User: How can a binder cover a site where aromatic rings and greasy side chains lie among charges and backbone groups that want polar partners? The target is an antitoxin SocA-like Panacea domain-containing protein from Candidatus Methanomassiliicoccus intestinalis.

Target: MEKRHNAKTKSLQNGGSDMAYDALDVAKYIIKKYYGMRNPVTNLKLQKMLYFAWIRYYKETKEYLFNDKIEAWMLGPVVPNVYYQYYIYAGIPIREDKEPSKPFSPEAVAVLDKLIEDCMDKTARELVDKAHKNGTPWDRTYKPDEKKTIDFEMIIDVECAA

Starting minibinder: QKKIARAFIIKLQKASKSSSSSLTVVSHTSKRVGNRIELKITLKFKGKEYEVTFIIKDDGKDLKAKKISPDIDEDVIQLLDLALDEQQ

Computed backbone of the complex, before any changes:
Amino acid sequence: MEKRHNAKTKSLQNGGSDMAYDALDVAKYIIKKYYGMRNPVTNLKLQKMLYFAWIRYYKETKEYLFNDKIEAWMLGPVVPNVYYQYYIYAGIPIREDKEPSKPFSPEAVAVLDKLIEDCMDKTARELVDKAHKNGTPWDRTYKPDEKKTIDFEMIIDVECAA
Amino acid sequence: QKKIARAFIIKLQKASKSSSSSLTVVSHTSKRVGNRIELKITLKFKGKEYEVTFIIKDDGKDLKAKKISPDIDEDVIQLLDLALDEQQ
């Protein structure tokens, strides 16, 4: 008998990772990098980058970058735990130089630094459009005014299996 | 100063007109408080009005939201972000 740990085991089997980072720490890393490059990121662009960082990290490592929920909002995927931390900026670029609470692995740094470089000259609109394309996890999840969770397994099946 | 606040409002009004979104600037007021300007903007989205107050410091080099309507639709904030990004 494999013990009575159904809820905890089910959570881990549904793709949760005890070794995952906090999405807020990933956000701080991105914000700090862009601020140091004199190209501070807005909350909207940050949310798209968190989503794409999650995908890239999973492709590279087969691990979850973070376990924080990703929701389908009108302007694409959003990580609410990070969104509400920075919503006071109301669209103004985030000029913060705060360290993540813990260091990132070399693999995570490589993924994040490449994404930061790739998105340096991208607008929030361009990233929203990429997330909005027909058949994407956002497209399959989005319902107006519902802010539904985008299932991590769906993200894997759609963006990572091909 | 006041010129910087007006430029910000004009930028938002222009972005709202050129966007396919239903976000519009209804009104705005500004006042000087010490060495900063408080800019209060009333926005309309899906038939509801929302208020956002910004603080403009250091002659516009340091802009920050001070107050956001407690019931503000998050779509309004994201549309503000998008509008400001497109107007750079």

Expert: Mainly through its second helix, in this design. All structures and binding outcomes here are computed predictions, not laboratory measurements.

User: With that binder as the reference, what does the change D62E do?

Expert: Asp62, on the fourth strand, has no lasting target contact. The change is predicted to be harmless. Glutamate finds no partner either, and the reference stays.

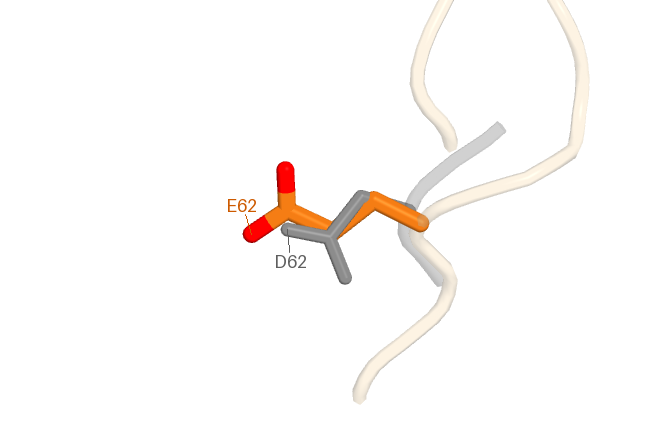
D62E, with the old side chain gray and the new one orange; target residues, otherwise blue, are too distant to appear. These views use one predicted model apiece and draw its polar contacts as dashes; the text follows the consensus of the predictions, so the two can differ.

User: And E86D?

Expert: Glu86, in the binder's tail, forms a salt bridge with target Arg125. The variant scores level with the reference and is not kept. The shorter acid still makes the bridge.

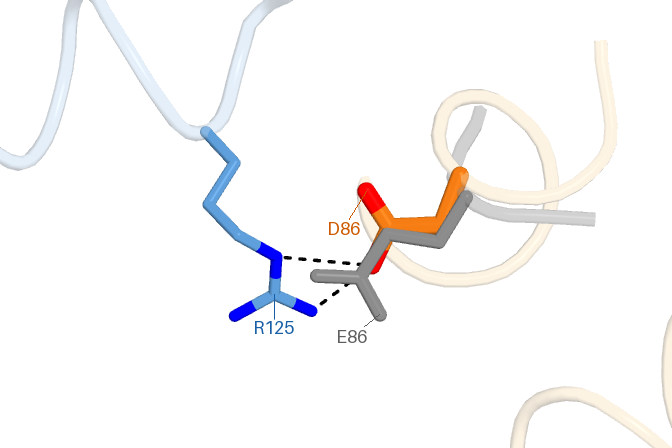
E86D beside target Arg125.

User: What about D75L?

Expert: Asp75, on the second helix, lies against target Met74, near the like charge of target Asp145. Predicted affinity is lower. The new leucine touches target Met74 and Leu75, but binder Leu79 loses Met74, which may outweigh any relief from repulsion.

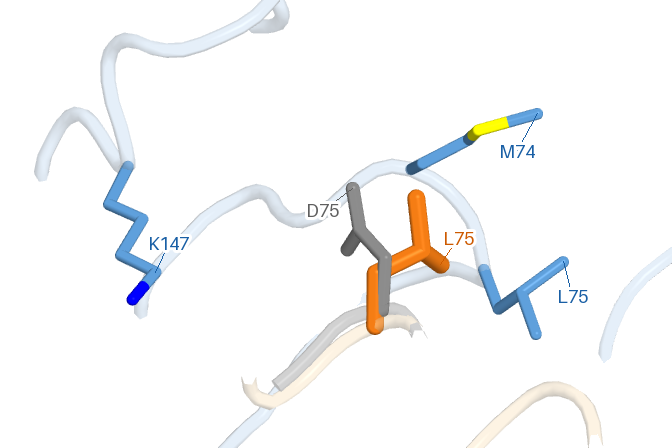
D75L with target Met74, Leu75 and Lys147.

User: How does E86A fare?

Expert: This removes the acid that pairs with target Arg125. Predicted affinity is essentially unchanged, and the reference stands. Alanine makes no lasting contact, so the bridge seems to contribute little.

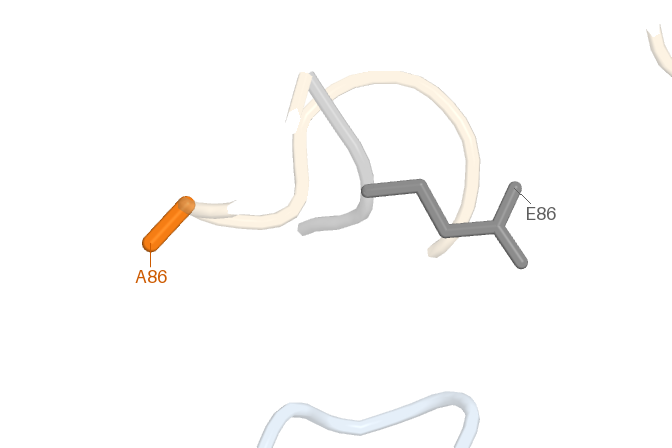
E86A, with the old binder overlaid on the new pose.

User: What if one round combines F54L, E74K and L82A?

Expert: Phe54, on the third strand, touches target Ala90 and Ile92. On the second helix, Glu74 meets target Trp73 and Tyr83, hydrogen-bonds to Tyr84 and pairs with Lys147, while binder Leu82 contacts target Leu44, Leu75 and Arg125. The variant scores far below the reference. It cannot be placed reliably on the target. Lysine facing target Lys147 may be repelled, but the two smaller side chains could also be responsible.

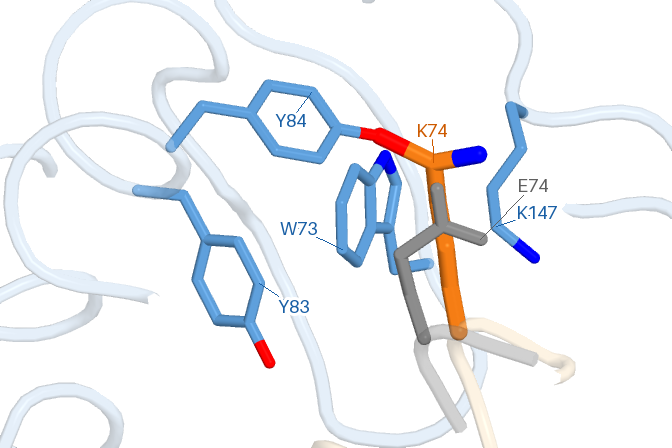
E74K with target Trp73, Tyr83, Tyr84 and Lys147.

User: And F8E, A65S and E74D?

Expert: Phe8, on the first helix, touches target Ile92. Ala65, on the fourth strand, grazes target Ile88, Tyr89 and Ala90, and Glu74 bonds to target Tyr84 and Lys147. Together they are predicted to be harmless, but are not adopted. Binder Glu8 and Ser65 have no lasting partners, while Asp74 preserves both polar links, suggesting that either acid serves.

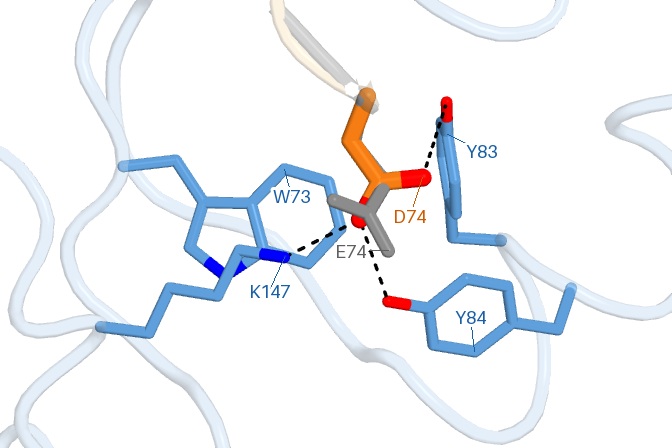
E74D with target Trp73, Tyr83, Tyr84 and Lys147.

User: What about L63V, L79D and D85S?

Expert: Leu63, on the fourth strand, touches target Ile92. On the second helix, Leu79 touches target Met74, and Asp85 hydrogen-bonds to target Ala124's backbone. The modelled interface deteriorates. Val63 keeps its contact, but Asp79 and Ser85 only brush the target, and binder Gln78 loses target Leu75. A charge beside that greasy patch is one plausible cause.

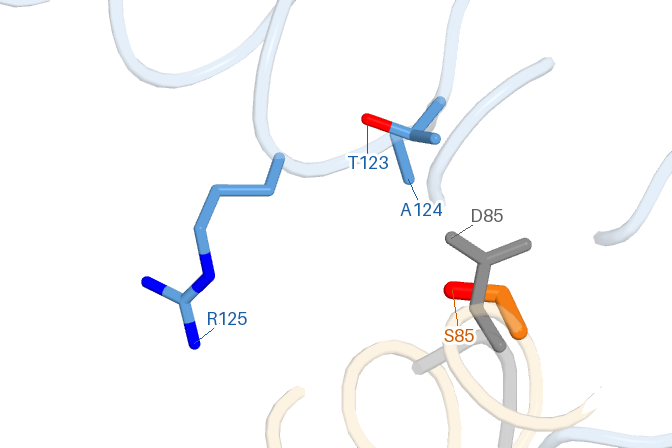
D85S with target Thr123, Ala124 and Arg125.

User: And A65E, Q78I and E86M?

Expert: Ala65 skims the surface, Glu86 pairs with target Arg125, and Gln78, mid-helix, nestles against target Trp73, Leu75 and Tyr83. Predicted affinity is much lower. Glu65 and Met86 lack lasting contacts, and Ile78 touches target Leu44 and Leu75 instead of the rings. Since position 86 tolerates alanine, suspicion falls on Q78I, though A65E may contribute.

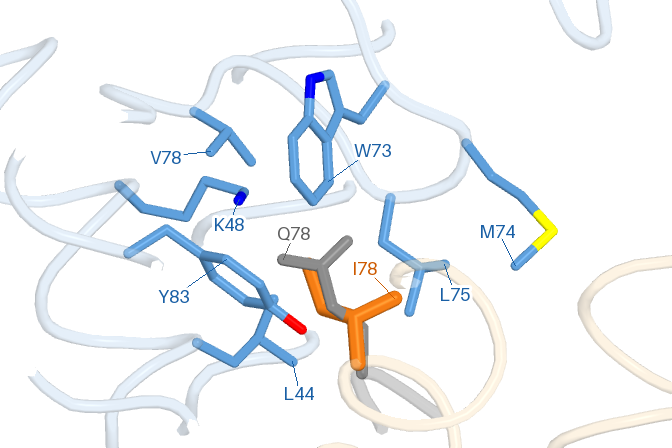
Q78I with target residues including Leu44, Trp73, Leu75 and Tyr83.

User: What does L82I do?

Expert: Leu82 rests on target Leu44, Leu75 and Arg125. The variant scores about the same, so leucine stays. Isoleucine trades target Leu75 for Ala124, while binder Leu79 picks up that leucine, perhaps compensating.

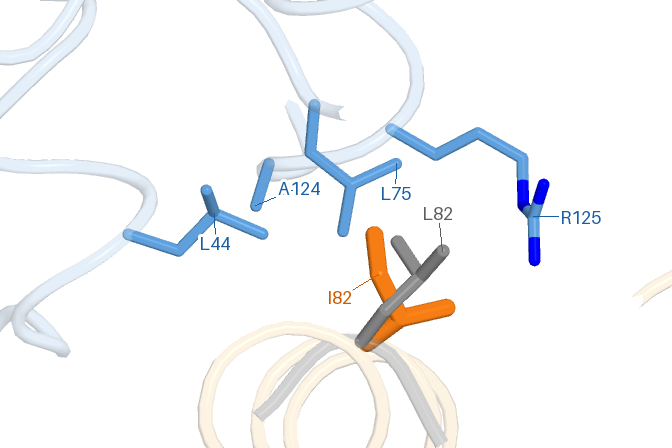
L82I with target Leu44, Leu75, Ala124 and Arg125.

User: And L84M?

Expert: Leu84, late in the second helix, covers target Gly91. The change is predicted to be neutral and is not kept. Methionine covers the same spot, while binder Asp81 swaps hydrogen bonds to target Thr42 and Asn43 for one to Gly91, apparently an even trade.

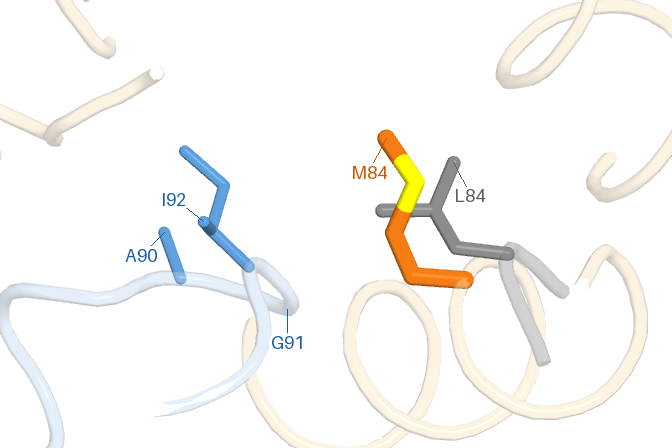
L84M with target Ala90, Gly91 and Ile92.

User: How about D85N?

Expert: Asp85 bonds to the backbone of target Ala124. The modelled interface improves, making this the reference. Asn85 touches target Thr42 and hydrogen-bonds to Gly91's backbone. Unlike a carboxylate, its amide can donate a hydrogen bond, which may suit this loop. Elsewhere, binder Leu79 and Gln87 gain target Leu75 and Thr123 respectively, while binder Leu63 and Asp81 lose target Ile92 and Asn43.

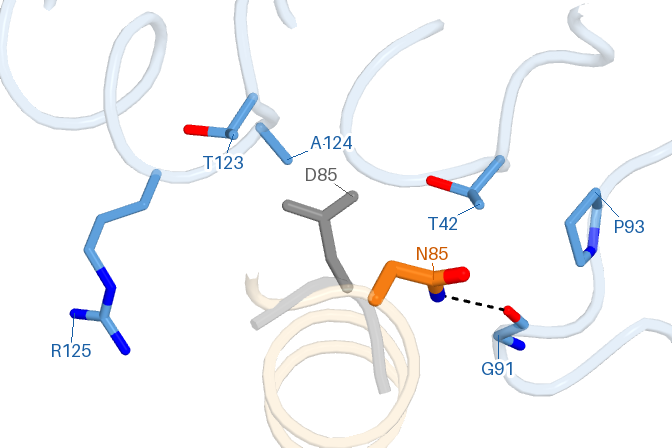
D85N with target residues including Thr42, Gly91 and Ala124.

User: And K66R, K67N and L84I?

Expert: Lys66, on the fourth strand, grazes target Ile88, Lys67 in the following loop has no lasting partner, and Leu84 covers target Gly91. This round is predicted to stabilize the complex, and all three changes join the reference. Ile84 still covers Gly91, while Arg66 and Asn67 make no lasting contact. Binder Leu63 regains target Ile92, Glu74 adds a backbone hydrogen bond to target Tyr83, and Asp75 is no longer close to target Asp145. A subtle reseating may explain the gain, but no single change can claim it.

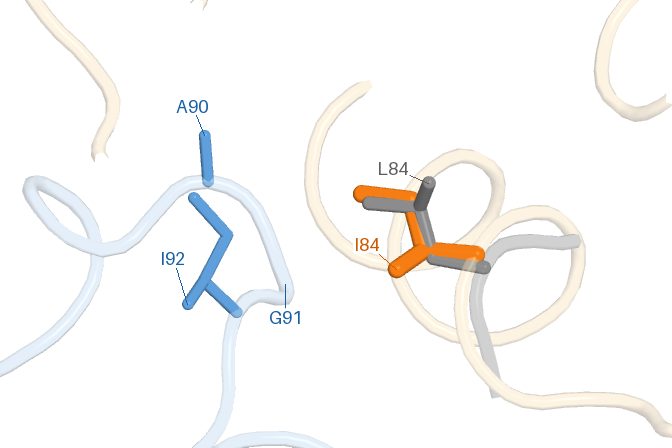
L84I with target Ala90, Gly91 and Ile92.

User: What about K17V, A65I and E74P?

Expert: Lys17, on the first helix, has no lasting contact, Ala65 skims the target around Ala90, and Glu74 bonds to target Tyr83 and Tyr84. The combination is predicted to be harmful. Val17 remains free and Ile65 marginal. Pro74 touches target Trp73 and Tyr83 without either hydrogen bond, and binder Phe54 and Leu63 lose target Ile92. Both losses could matter, despite new contacts elsewhere.

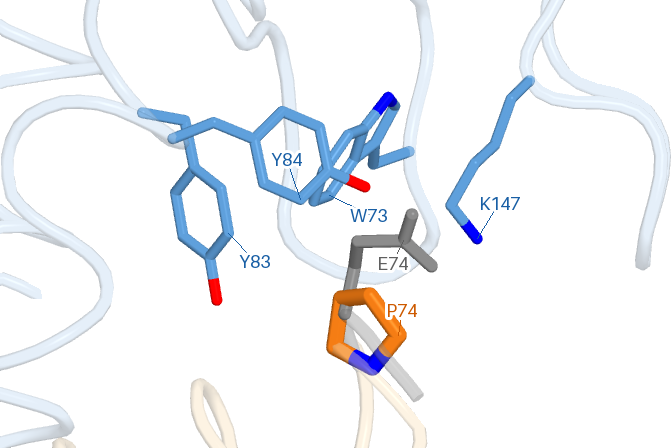
E74P with target Trp73, Tyr83, Tyr84 and Lys147.

User: And N85I?

Expert: Asn85 hydrogen-bonds to target Gly91's backbone. The modelled interface deteriorates sharply. Isoleucine contacts target Thr42, Leu44 and Gly91, but its side chain cannot make that bond, and contacts elsewhere with target Tyr87, Ile88 and Ile92 drop away. Greasy bulk seems a poor substitute for the amide.

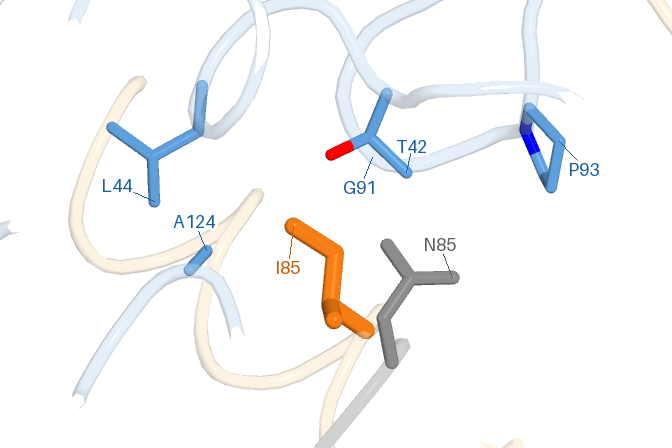
N85I with target residues including Thr42, Leu44 and Gly91.

User: What does E74L do?

Expert: Glu74 sits among the target's rings and Lys147, bonding to Tyr83 and Tyr84. The variant scores below the reference. Leucine retains the ring contacts but loses Lys147 and both hydrogen bonds, suggesting that packing alone is insufficient here.

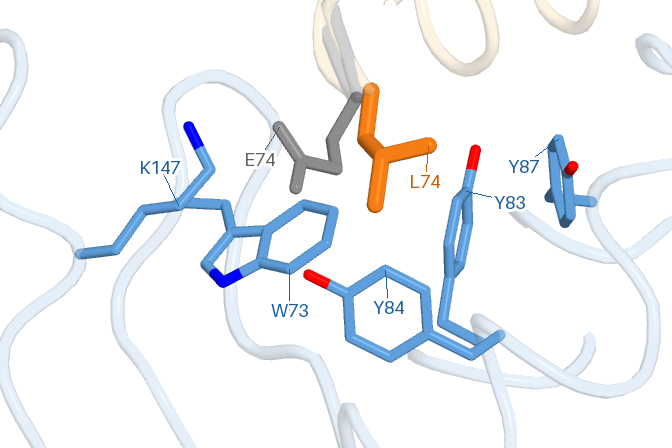
E74L with target Trp73, Tyr83, Tyr84, Tyr87 and Lys147.

User: And I68V, E74Q and L82Q?

Expert: Ile68, in a loop, touches target Ile88, Glu74 occupies its aromatic niche, and Leu82 meets target Leu44, Leu75 and Arg125. These changes are predicted to destabilize the complex. Val68 touches target Tyr87 and Ile88. Gln74 bonds to target Tyr83 but loses Lys147 and the Tyr84 bond, and Gln82 keeps only target Arg125. Either glutamine could plausibly be responsible.

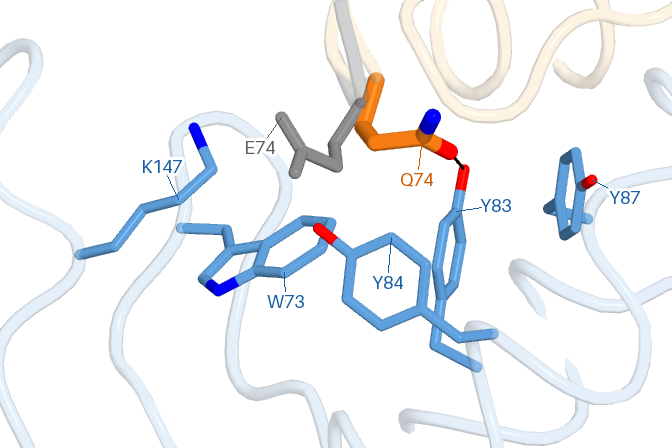
E74Q with target Trp73, Tyr83, Tyr84, Tyr87 and Lys147.

User: Which design is best overall?

Expert: The one carrying K66R, K67N, L84I and D85N, which scores far above the start.

Its sequence: QKKIARAFIIKLQKASKSSSSSLTVVSHTSKRVGNRIELKITLKFKGKEYEVTFIIKDDGKDLKARNISPDIDEDVIQLLDLAINEQQ

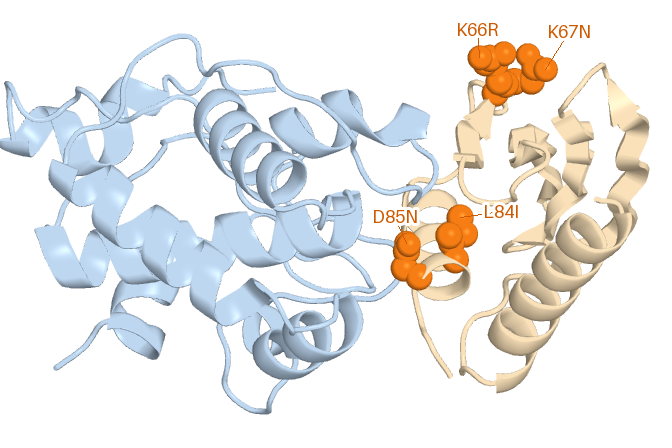
The final complex, target pale blue and binder pale orange, with changed side chains as orange spheres.

User: So what does this target want?

Expert: The predictions favor a helix mixing polar anchors with greasy packing. They prefer an acid at binder position 74, facing target Tyr84 and Lys147, and asparagine at 85, bonding to target Gly91's backbone. Mostly on evidence from combined changes, they also favor glutamine at 78 and hydrophobic residues at 79 and 82, over target Leu44, Met74 and Leu75. Binder Ile84 covers target Gly91, while binder Ile77 and Asp81 sit centrally but are never varied. Positions 62 and 86 look permissive. The predictions argue against leucine at 74 or 75 and especially isoleucine at 85: a greasy neighborhood does not always call for a greasy side chain.